Sequence variation at the interface between a nanobody and an anti-sigma factor antagonist

The target was an anti-sigma factor antagonist from Actinomycetes, possibly one domain of a longer protein. Proteins of this family act by binding anti-sigma factors, which in turn hold sigma factors in check. The binder was a nanobody, and both chains are numbered sequentially along the sequences shown. None of the binders described here was made or tested in the laboratory; structures and binding effects alike are computed predictions.

Target sequence: MHEASVDTNDDGALRVTLRGEIDFTNSTEIHKIITDAVSERRPAAVRVDLAGVTFMDSTGIGVLVDAMRVALAAQADFRVENPTRRMLDQLRTTGLLTAFGLE

Starting nanobody sequence: QVQLQESGGGSVQPGGSLTLSCAASGYTSSITAIGWFRQAPGKENEGVAAIYTEDGRTTYADSVKGRFTISRDNAKDTVYLRMNSLKPEDTAIYYCASLGSGPEDRFRFSYWGQGTQVTVSS

Predicted complex (target, then binder):
């Protein structure tokens, strides 16, 4: 789907690239994409790239929380990367910056 | 804690209109959004429209943009989905659901109604 794609880096990390608006209309499908990729590829790390994200609602933040839970259950490191300033400010209000590797 | 009851479902011909209602009761001050979801036979549940209680922001699935309108009556703790230009593809059980403010409820729709059937056929 346009809002989400997955790649495996040379170091064995799964890169999840999110784009555009991440909300209740697409959050379930994005969760499935990430879960399936982790199950199939068994990466050592999961990194979620937010450089292209312009909006998240609460279920969009839920995609990040669920990706972290999936990664940790698979014994993979987890981090969120490249939030815009606006997205970083939004994520700060959640209390999850340390868990996401953003501070 | 939060209880949701849908109403207004029924059968219409293609091109027709229906308005669904979602009445909320119980601990409604915890509700941060109400959304409409639908499930057609043999298909996955899909988000249709949502309204956020703090700022009134609305969001729609692409398949219903321009045809469906979500609105809220705060005095009655009721959310409406006005569905115009209905198509056979809109046939489904429609559920309302709420997003809360607690740690288990703030990132997913956790409280669900029982559903109301919408059938669009000639």
């Amino acid at each position: 789907m346009h809002e989400a794609s997955v790649d495996t880096n040379d170091d064995g990390a799964l890169r999840v690239t999110l784009r555009g608006e991440i909300d209740f209309t697409n959050s379930t499908e994005i969760h499935k994409i990430i879960t399936d990729a982790v199950s199939e590829r068994r990466p050592a790390a999961v990194r979620v790239d937010l450089a292209g994200v312009t909006f998240m609602d609460s279920t969009g933040i839920g995609v990040l929380v669920d990706a972290m839970r999936v990664a940790l259950a698979a014994q993979a490191d987890f981090r969120v990367e490249n939030p815009t300033r606006r997205m970083l400010d939004q994520l700060r209000t959640t209390g999850l910056l340390t868990a996401f590797g953003l501070e | 804690q939060v209880q949701l009851q849908e109403s207004g479902g029924g059968s219409v011909q293609p091109g027709g209109s229906l308005t669904l209602s979602c009445a909320a009761s119980g601990y409604t001050s915890s509700i941060t959004a109400i959304g409409w979801f639908r499930q057609a036979p043999g298909k996955e549940n899909e988000g249709v429209a949502a309204i956020y209680t703090e700022d009134g922001r609305t969001t729609y699935a692409d398949s219903v943009k321009g045809r469906f309108t979500i609105s809220r009556d705060n005095a009655k703790d009721t959310v409406y989905l006005r569905m115009n230009s209905l198509k056979p593809e809109d046939t489904a059980i429609y559920y309302c659901a709420s997003l809360g403010s607690g740690p288990e409820d703030r990132f997913r729709f956790s409280y669900w109604g029982q559903g109301t059937q919408v059938t669009v056929s000639s």

In the starting model, F107 of the third binding loop (CDR3) lay against a largely apolar patch formed by target residues S58, I61, G62, V65 and L96. Nearby, R106 hydrogen-bonded to the backbone of target T94, R108 formed a salt bridge with target D66 while lying close to the like-charged R69, and F109 rested on target T59. From the second loop (CDR2), A50 and T59 touched target F24, as did framework residue F37. Y52 both packed against and hydrogen-bonded to target D57, and R57 met target F55. Each candidate below was built on the parent sequence, meaning the best design up to that point, and replaced it only if it ranked better.

The first candidate combined Y52N, F107S and F109L. It was inferior to the parent sequence by the score, and the starting design was retained. Before the change, Y52 contacted target D57, F107 covered the apolar patch and F109 lay on target T59. The variant gave no reliable placement, so its new contacts could not be read. Serine is small and polar, which probably suited the patch poorly, but the three mutations were not separated.

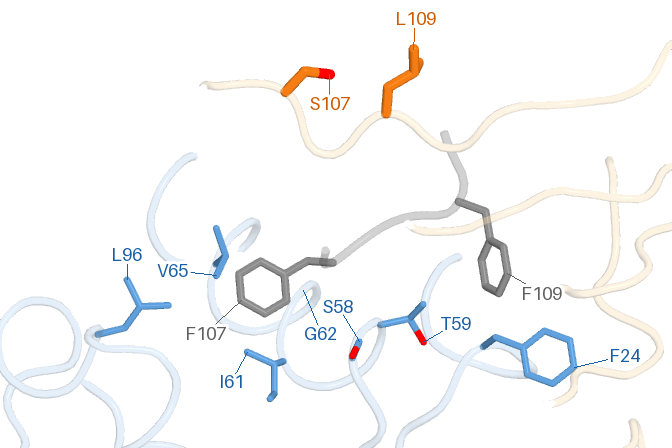
Close-up of F107S and F109L laid onto the earlier design's pose, with the old side chains in gray, the new ones in orange and target residues including F24, S58, T59, I61, V65 and L96 in blue. Only one of the repeated predictions is pictured each time, with dashes for its possible hydrogen bonds; some don't hold up in repeat predictions, and the text doesn't count them.

The next candidate carried T59Q and R108Y. Its predicted binding was stronger, and it became the parent sequence. Q59 kept the contact with target F24 that T59 had made. Y108 gave up the salt bridge of R108 with target D66, but packed on target G62 and D66 and hydrogen-bonded to D66 and R69. Tyrosine may have offset the lost charge pairing through these polar contacts, although the pair of mutations left the source of the gain open.

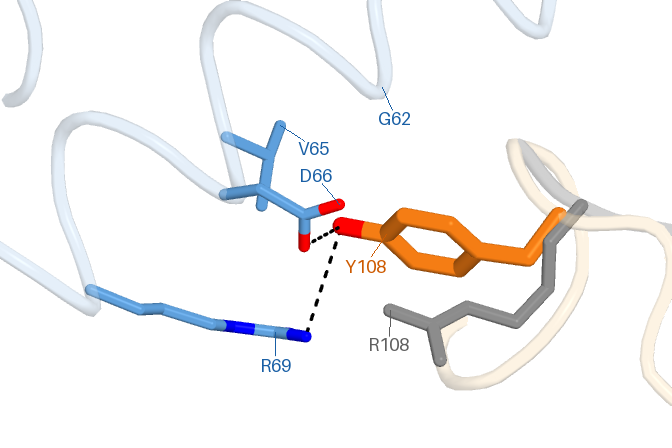
Close-up of R108Y with target residues G62, V65, D66 and R69.

L99I and R106Y were then introduced together in CDR3. This candidate was expected to reduce affinity, and the parent sequence was kept. L99 had made only slight contact with target S58 and T59, whereas R106 had hydrogen-bonded to the backbone of target T94. No dependable arrangement was predicted for the variant. Loss of the R106 hydrogen bond is a possible cause, but the effect of L99I cannot be set aside.

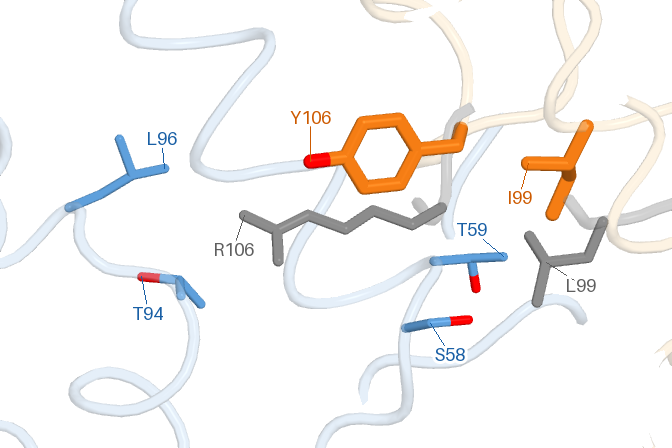
Close-up of R106Y and L99I with target residues S58, T59, T94 and L96.

In the following candidate F107L was the only mutation. It was predicted to destabilize the complex and was not carried forward. In the parent model F107 covered target S58, I61, G62, V65, T94 and L96; the position of L107 was too uncertain to interpret. Leucine is apolar but smaller than phenylalanine and lacks its ring, so it probably filled the patch less completely.

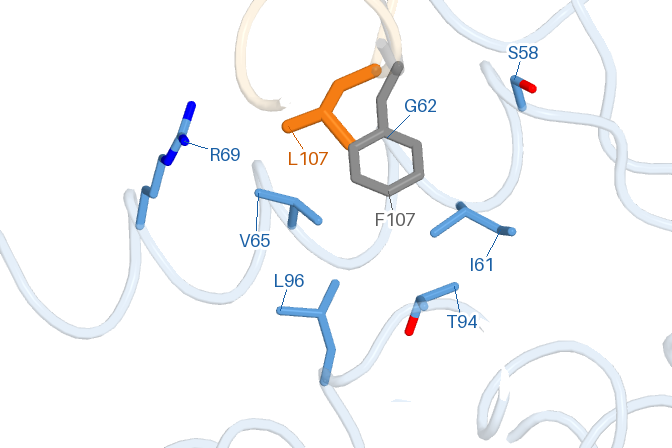
Close-up of F107L laid onto the earlier design's pose, with target residues S58, I61, G62, V65, R69, T94 and L96.

The same position was changed to glutamine in F107Q. Predicted binding was much weaker, and the parent sequence again stood. The broad contact of F107 with the target patch had no trustworthy counterpart in the variant. Glutamine has a polar amide in place of an aromatic ring, a likely mismatch with apolar neighbors such as target I61, V65 and L96.

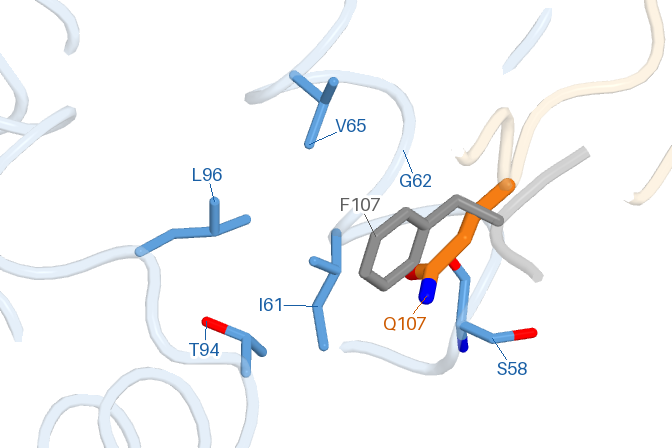
Close-up of F107Q with target residues S58, I61, G62, V65, T94 and L96.

Y108R restored arginine at position 108 while keeping Q59. The candidate was superior by the score and became the parent sequence. The packing and hydrogen bonds of Y108 gave way to a salt bridge between R108 and target D66, again with target R69 close by. Y52 also lost its hydrogen bond to target D57. The opposite charges of R108 and D66 plausibly outweighed these losses. Because this parent differed from the starting design only by T59Q, the two rankings together implied that T59Q was itself favorable.

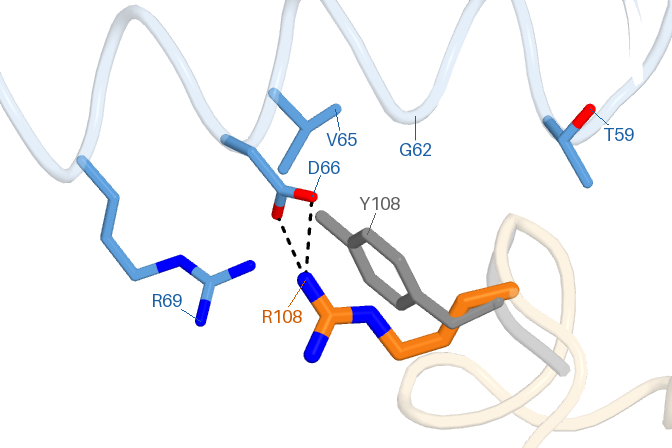
Close-up of Y108R with target residues T59, G62, V65, D66 and R69.

F107W, tested alone, gave weaker predicted binding, and the parent sequence did not change. W107 still packed on target S58, I61, G62, V65 and T94, but no longer on L96, and the hydrogen bond from R106 to the backbone of target T94 disappeared. Tryptophan is aromatic but bulkier than phenylalanine, and its extra size may have disturbed the fit.

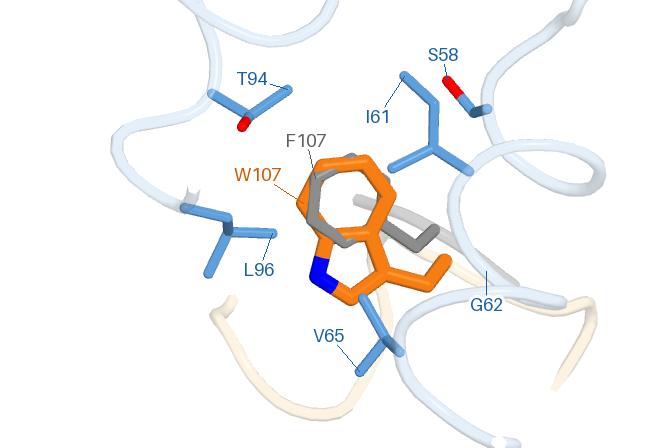
Close-up of F107W with target residues S58, I61, G62, V65, T94 and L96.

L99T, R106S and F107L were combined in the next candidate. It was expected to reduce affinity greatly and was set aside. The parent had a slight contact from L99 to target S58, the R106 hydrogen bond to the backbone of target T94, and the F107 packing; none could be traced in the variant, whose placement was unclear. F107L had already been unfavorable alone, in an earlier parent. The additional shortening of R106 to serine may have contributed, but was not isolated.

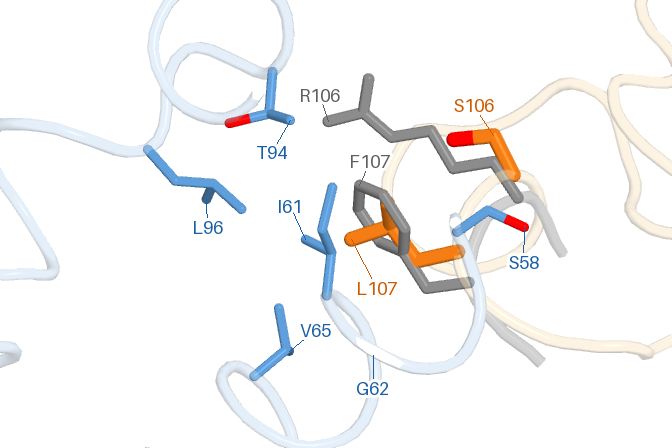
Close-up of F107L and R106S with target residues S58, I61, G62, V65, T94 and L96.

Q59S, a single mutation in CDR2, was inferior by the score, so Q59 remained in the parent sequence. S59 exchanged the contact with target F24 for a hydrogen bond to target D23. Elsewhere, Y52 regained its packing and hydrogen bond to target D57 and R57 again met target F55, while F107 lost contact with target T94. This list of contacts does not readily explain the poorer ranking; the smaller side chain of serine, no longer covering F24, is one possibility.

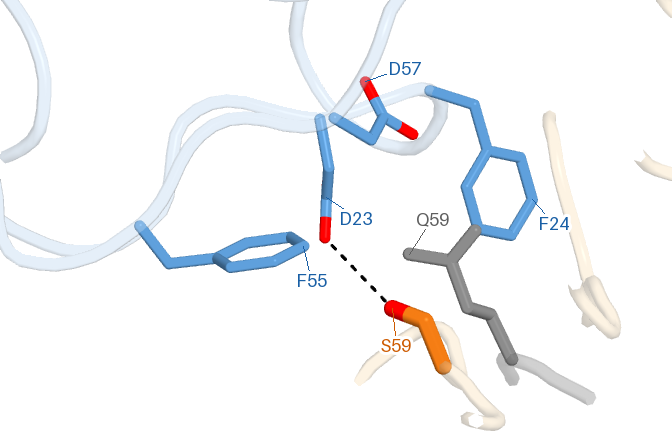
Close-up of Q59S with target residues D23, F24, F55 and D57.

With F107Y and F109V together, predicted binding was much weaker, and neither mutation was kept. F107 had covered the apolar patch and F109 had rested on target T59, but the model of the variant was too unsure to show what replaced them. The hydroxyl of tyrosine may have been unwelcome beside the apolar target side chains. Valine, for its part, is smaller than phenylalanine and not aromatic, and the two effects remained entangled.

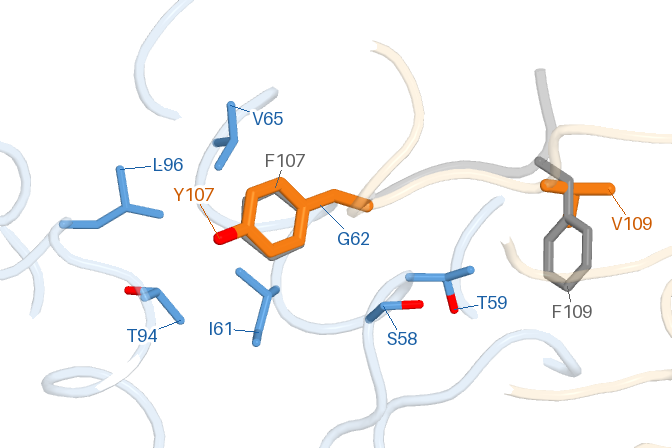
Close-up of F107Y and F109V with target residues S58, T59, I61, G62, V65, T94 and L96.

A50W, Q59L and F107I changed both loops at once. The candidate was predicted to destabilize the complex strongly, and the parent sequence was retained. A50 and Q59 had both touched target F24, and F107 had filled the helical patch; the variant adopted no well-defined predicted position. Isoleucine lacks the aromatic ring of phenylalanine, a plausible part of the problem, though any of the three mutations could have contributed.

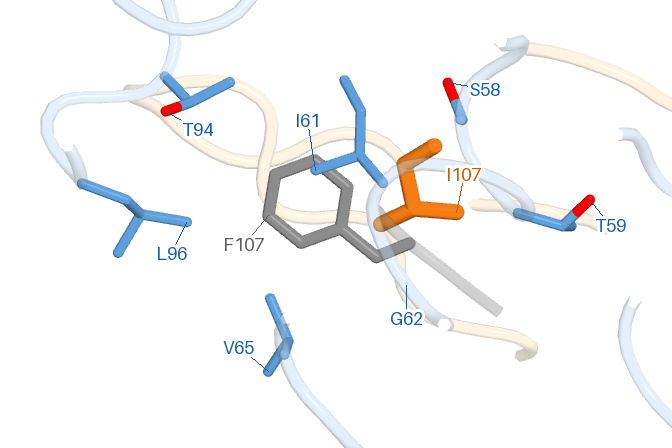
Close-up of F107I laid onto the earlier design's pose, with target residues S58, T59, I61, G62, V65, T94 and L96.

A50K was introduced alone. It was superior by a wide margin in the score and became the parent sequence. K50 kept the contact of A50 with target F24 and added a salt bridge with target D57. In the same model, the backbone of G47 hydrogen-bonded to the backbone of target F24, and Q59 hydrogen-bonded to target D23. The positive charge of lysine opposite the negative charge of D57 offers a simple explanation for the large predicted gain.

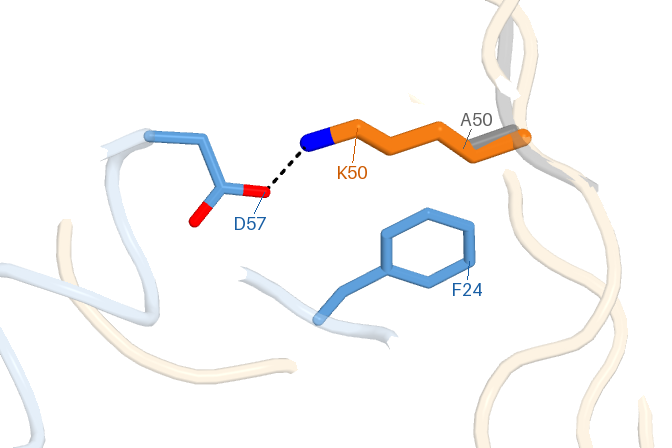
Close-up of A50K with target residues F24 and D57.

Q59S was then examined in the presence of K50. Predicted binding was much weaker, and the mutation was rejected. S59 still packed on target F24, but the hydrogen bond from Q59 to target D23 was lost, as was the backbone pairing of G47 with target F24. Serine is shorter than glutamine, which may have cost it the contact with D23.

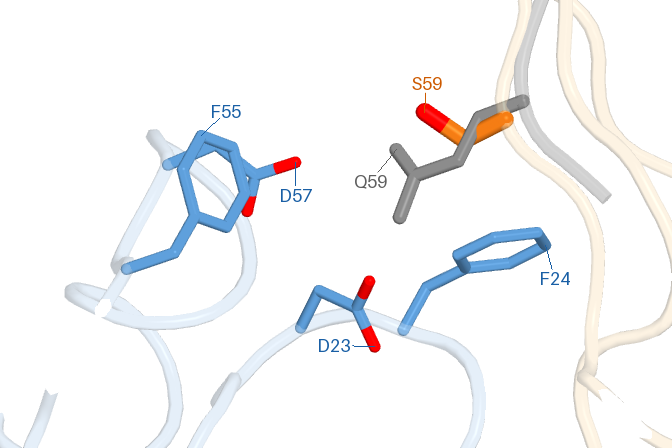
Close-up of Q59S with target residues D23, F24, F55 and D57.

The next candidate joined Y52R, Q59I and F107Y. It was expected to reduce affinity greatly, leaving the parent sequence in place. R52 made no lasting contact with the target, where Y52 had only grazed D57. I59 packed on target D23, F24, F55 and D57 but lost the hydrogen bond to D23. Y107 gained G62 but lost target T94 and L96, and the hydrogen bonds of G47 to target F24 and of R106 to target T94 were also absent. These losses may together account for the result, without assigning it to one mutation.

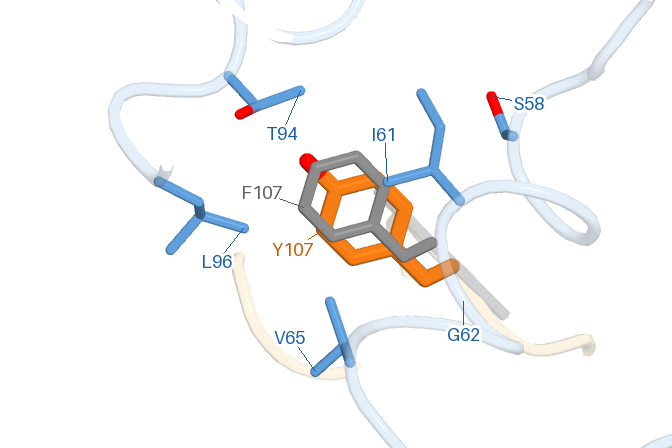
Close-up of F107Y with target residues S58, I61, G62, V65, T94 and L96.

Q59I was also tested by itself, and it too was far inferior by the score; Q59 was kept. I59 packed on target F24, F55 and D57, a wider apolar contact than before, and Y52 gained a hydrogen bond to the backbone of target S58. Against this, the hydrogen bond to target D23, the G47 pairing with target F24 and the contact of E44 with target K32 were lost. The side chain of isoleucine cannot form hydrogen bonds, which probably made it a poor substitute here.

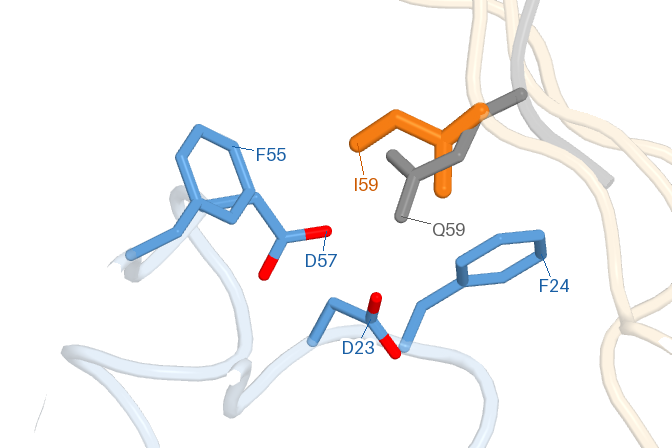
Close-up of Q59I with target residues D23, F24, F55 and D57.

K50S and Y52F followed as a pair. The complex was predicted to be strongly destabilized, and the parent sequence persisted. K50 had packed on target F24 and formed the salt bridge with target D57, which Y52 touched only lightly. The variant yielded no interpretable placement. Serine carries no charge to pair with D57, a likely contribution, although Y52F was not tested separately.

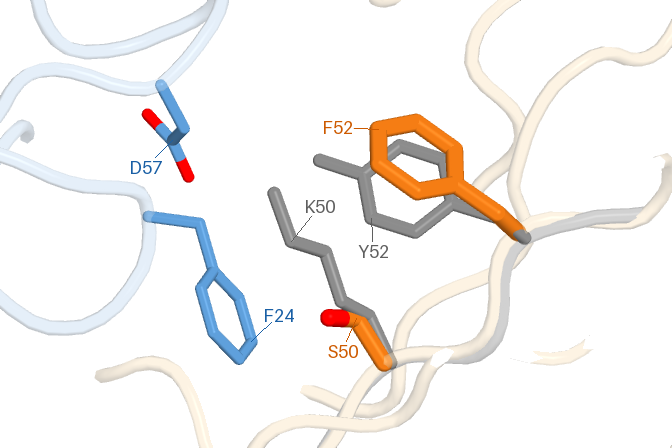
Close-up of K50S and Y52F laid onto the earlier design's pose, with target residues F24 and D57.

L99Q, as a single mutation, left predicted binding essentially unchanged, and the parent sequence was not replaced. Q99 formed a hydrogen bond with target S58, where L99 had made only a marginal contact. At the same time, Q59 lost its hydrogen bond to target D23 and F109 its packing on target T59. The new polar contact may simply have been balanced by those losses.

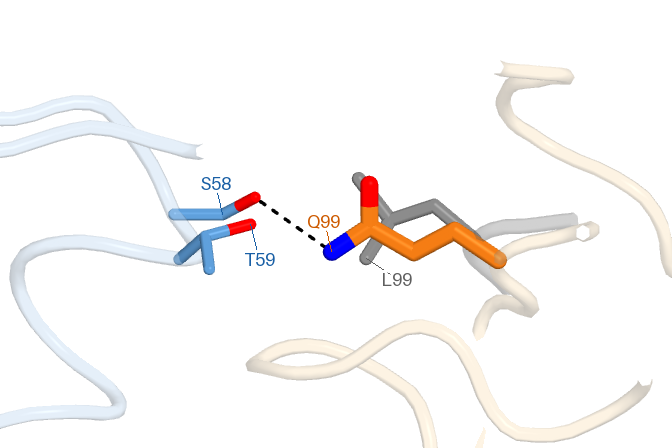
Close-up of L99Q with target residues S58 and T59.

K50Y, Y52N and R108Y were combined next. Predicted binding was much weaker, and none of the three was retained. The parent's salt bridges, from K50 to target D57 and from R108 to target D66, had no dependable replacement in the variant model. Tyrosine removes the positive charge at both positions, which probably weakened the match to these acidic target residues; the share due to Y52N is unknown.

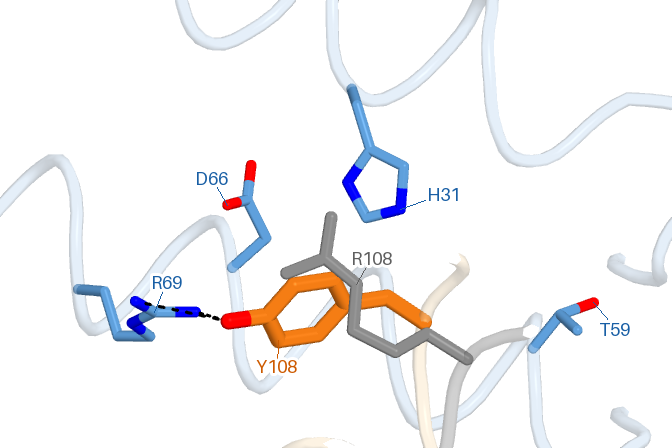
Close-up of R108Y with target residues H31, T59, D66 and R69.

Q59S, L99Q and G100H were brought together in a further candidate. It was superior by the score and became the parent sequence. S59 kept the contact with target F24 without the hydrogen bond to D23, Q99 hydrogen-bonded to target S58, and H100, like G100 before it, made no steady contact with the target. Framework residue N45 gained packing on target T28. These contacts do not fully explain the improvement: Q59S had been unfavorable alone, L99Q had been neutral, and G100H was never isolated.

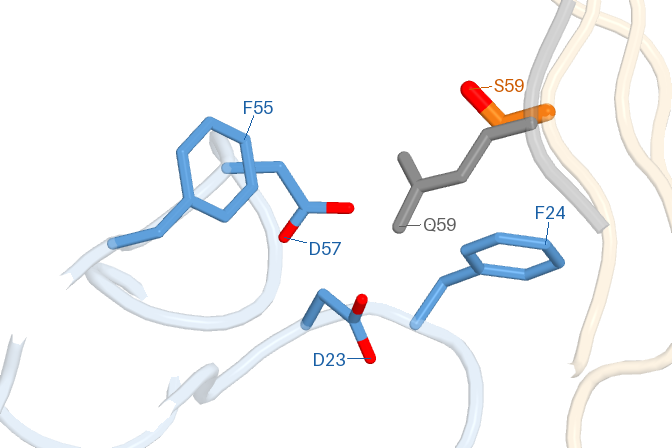
Close-up of Q59S with target residues D23, F24, F55 and D57.

That candidate was the best of the series, and it ranked far above the starting design, from which it differed by A50K, T59S, L99Q and G100H.

Final nanobody sequence: QVQLQESGGGSVQPGGSLTLSCAASGYTSSITAIGWFRQAPGKENEGVAKIYTEDGRTSYADSVKGRFTISRDNAKDTVYLRMNSLKPEDTAIYYCASQHSGPEDRFRFSYWGQGTQVTVSS

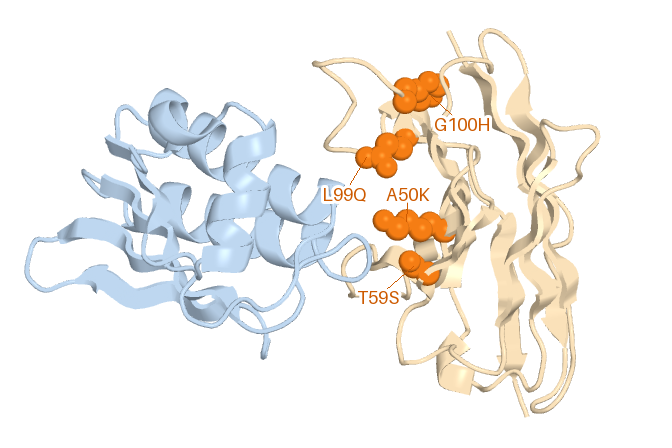
The whole final complex, with the target in pale blue, the binder in pale orange and the side chains that differ from the start shown as orange spheres.

Taken together, the predictions favored a binder that answers two features of this target. The first is the largely apolar patch of S58, I61, G62, V65, T94 and L96, which called for phenylalanine at binder position 107. Leucine, glutamine and tryptophan were each unfavorable there alone, and serine, tyrosine and isoleucine appeared only in losing combinations. Smaller, polar or bulkier replacements are therefore best avoided. The second is the acidic character of D57 and D66. Lysine at position 50 gave the clearest single gain, beside D57, and arginine at position 108 was preferred to tyrosine, beside D66. Removing the charge at position 50 coincided with large predicted losses, though always alongside other mutations.

Position 59 needed a polar side chain able to rest on target F24. Isoleucine was clearly unfavorable, while the choice between glutamine and serine depended on the surrounding sequence. Glutamine at position 99 was tolerated and could reach target S58, but the value of histidine at position 100 remains unresolved. Retaining R106, which hydrogen-bonds to the backbone of target T94, appears prudent, as do Y52 and F109, but changes at these three positions were tested only in combinations, so their individual importance is uncertain.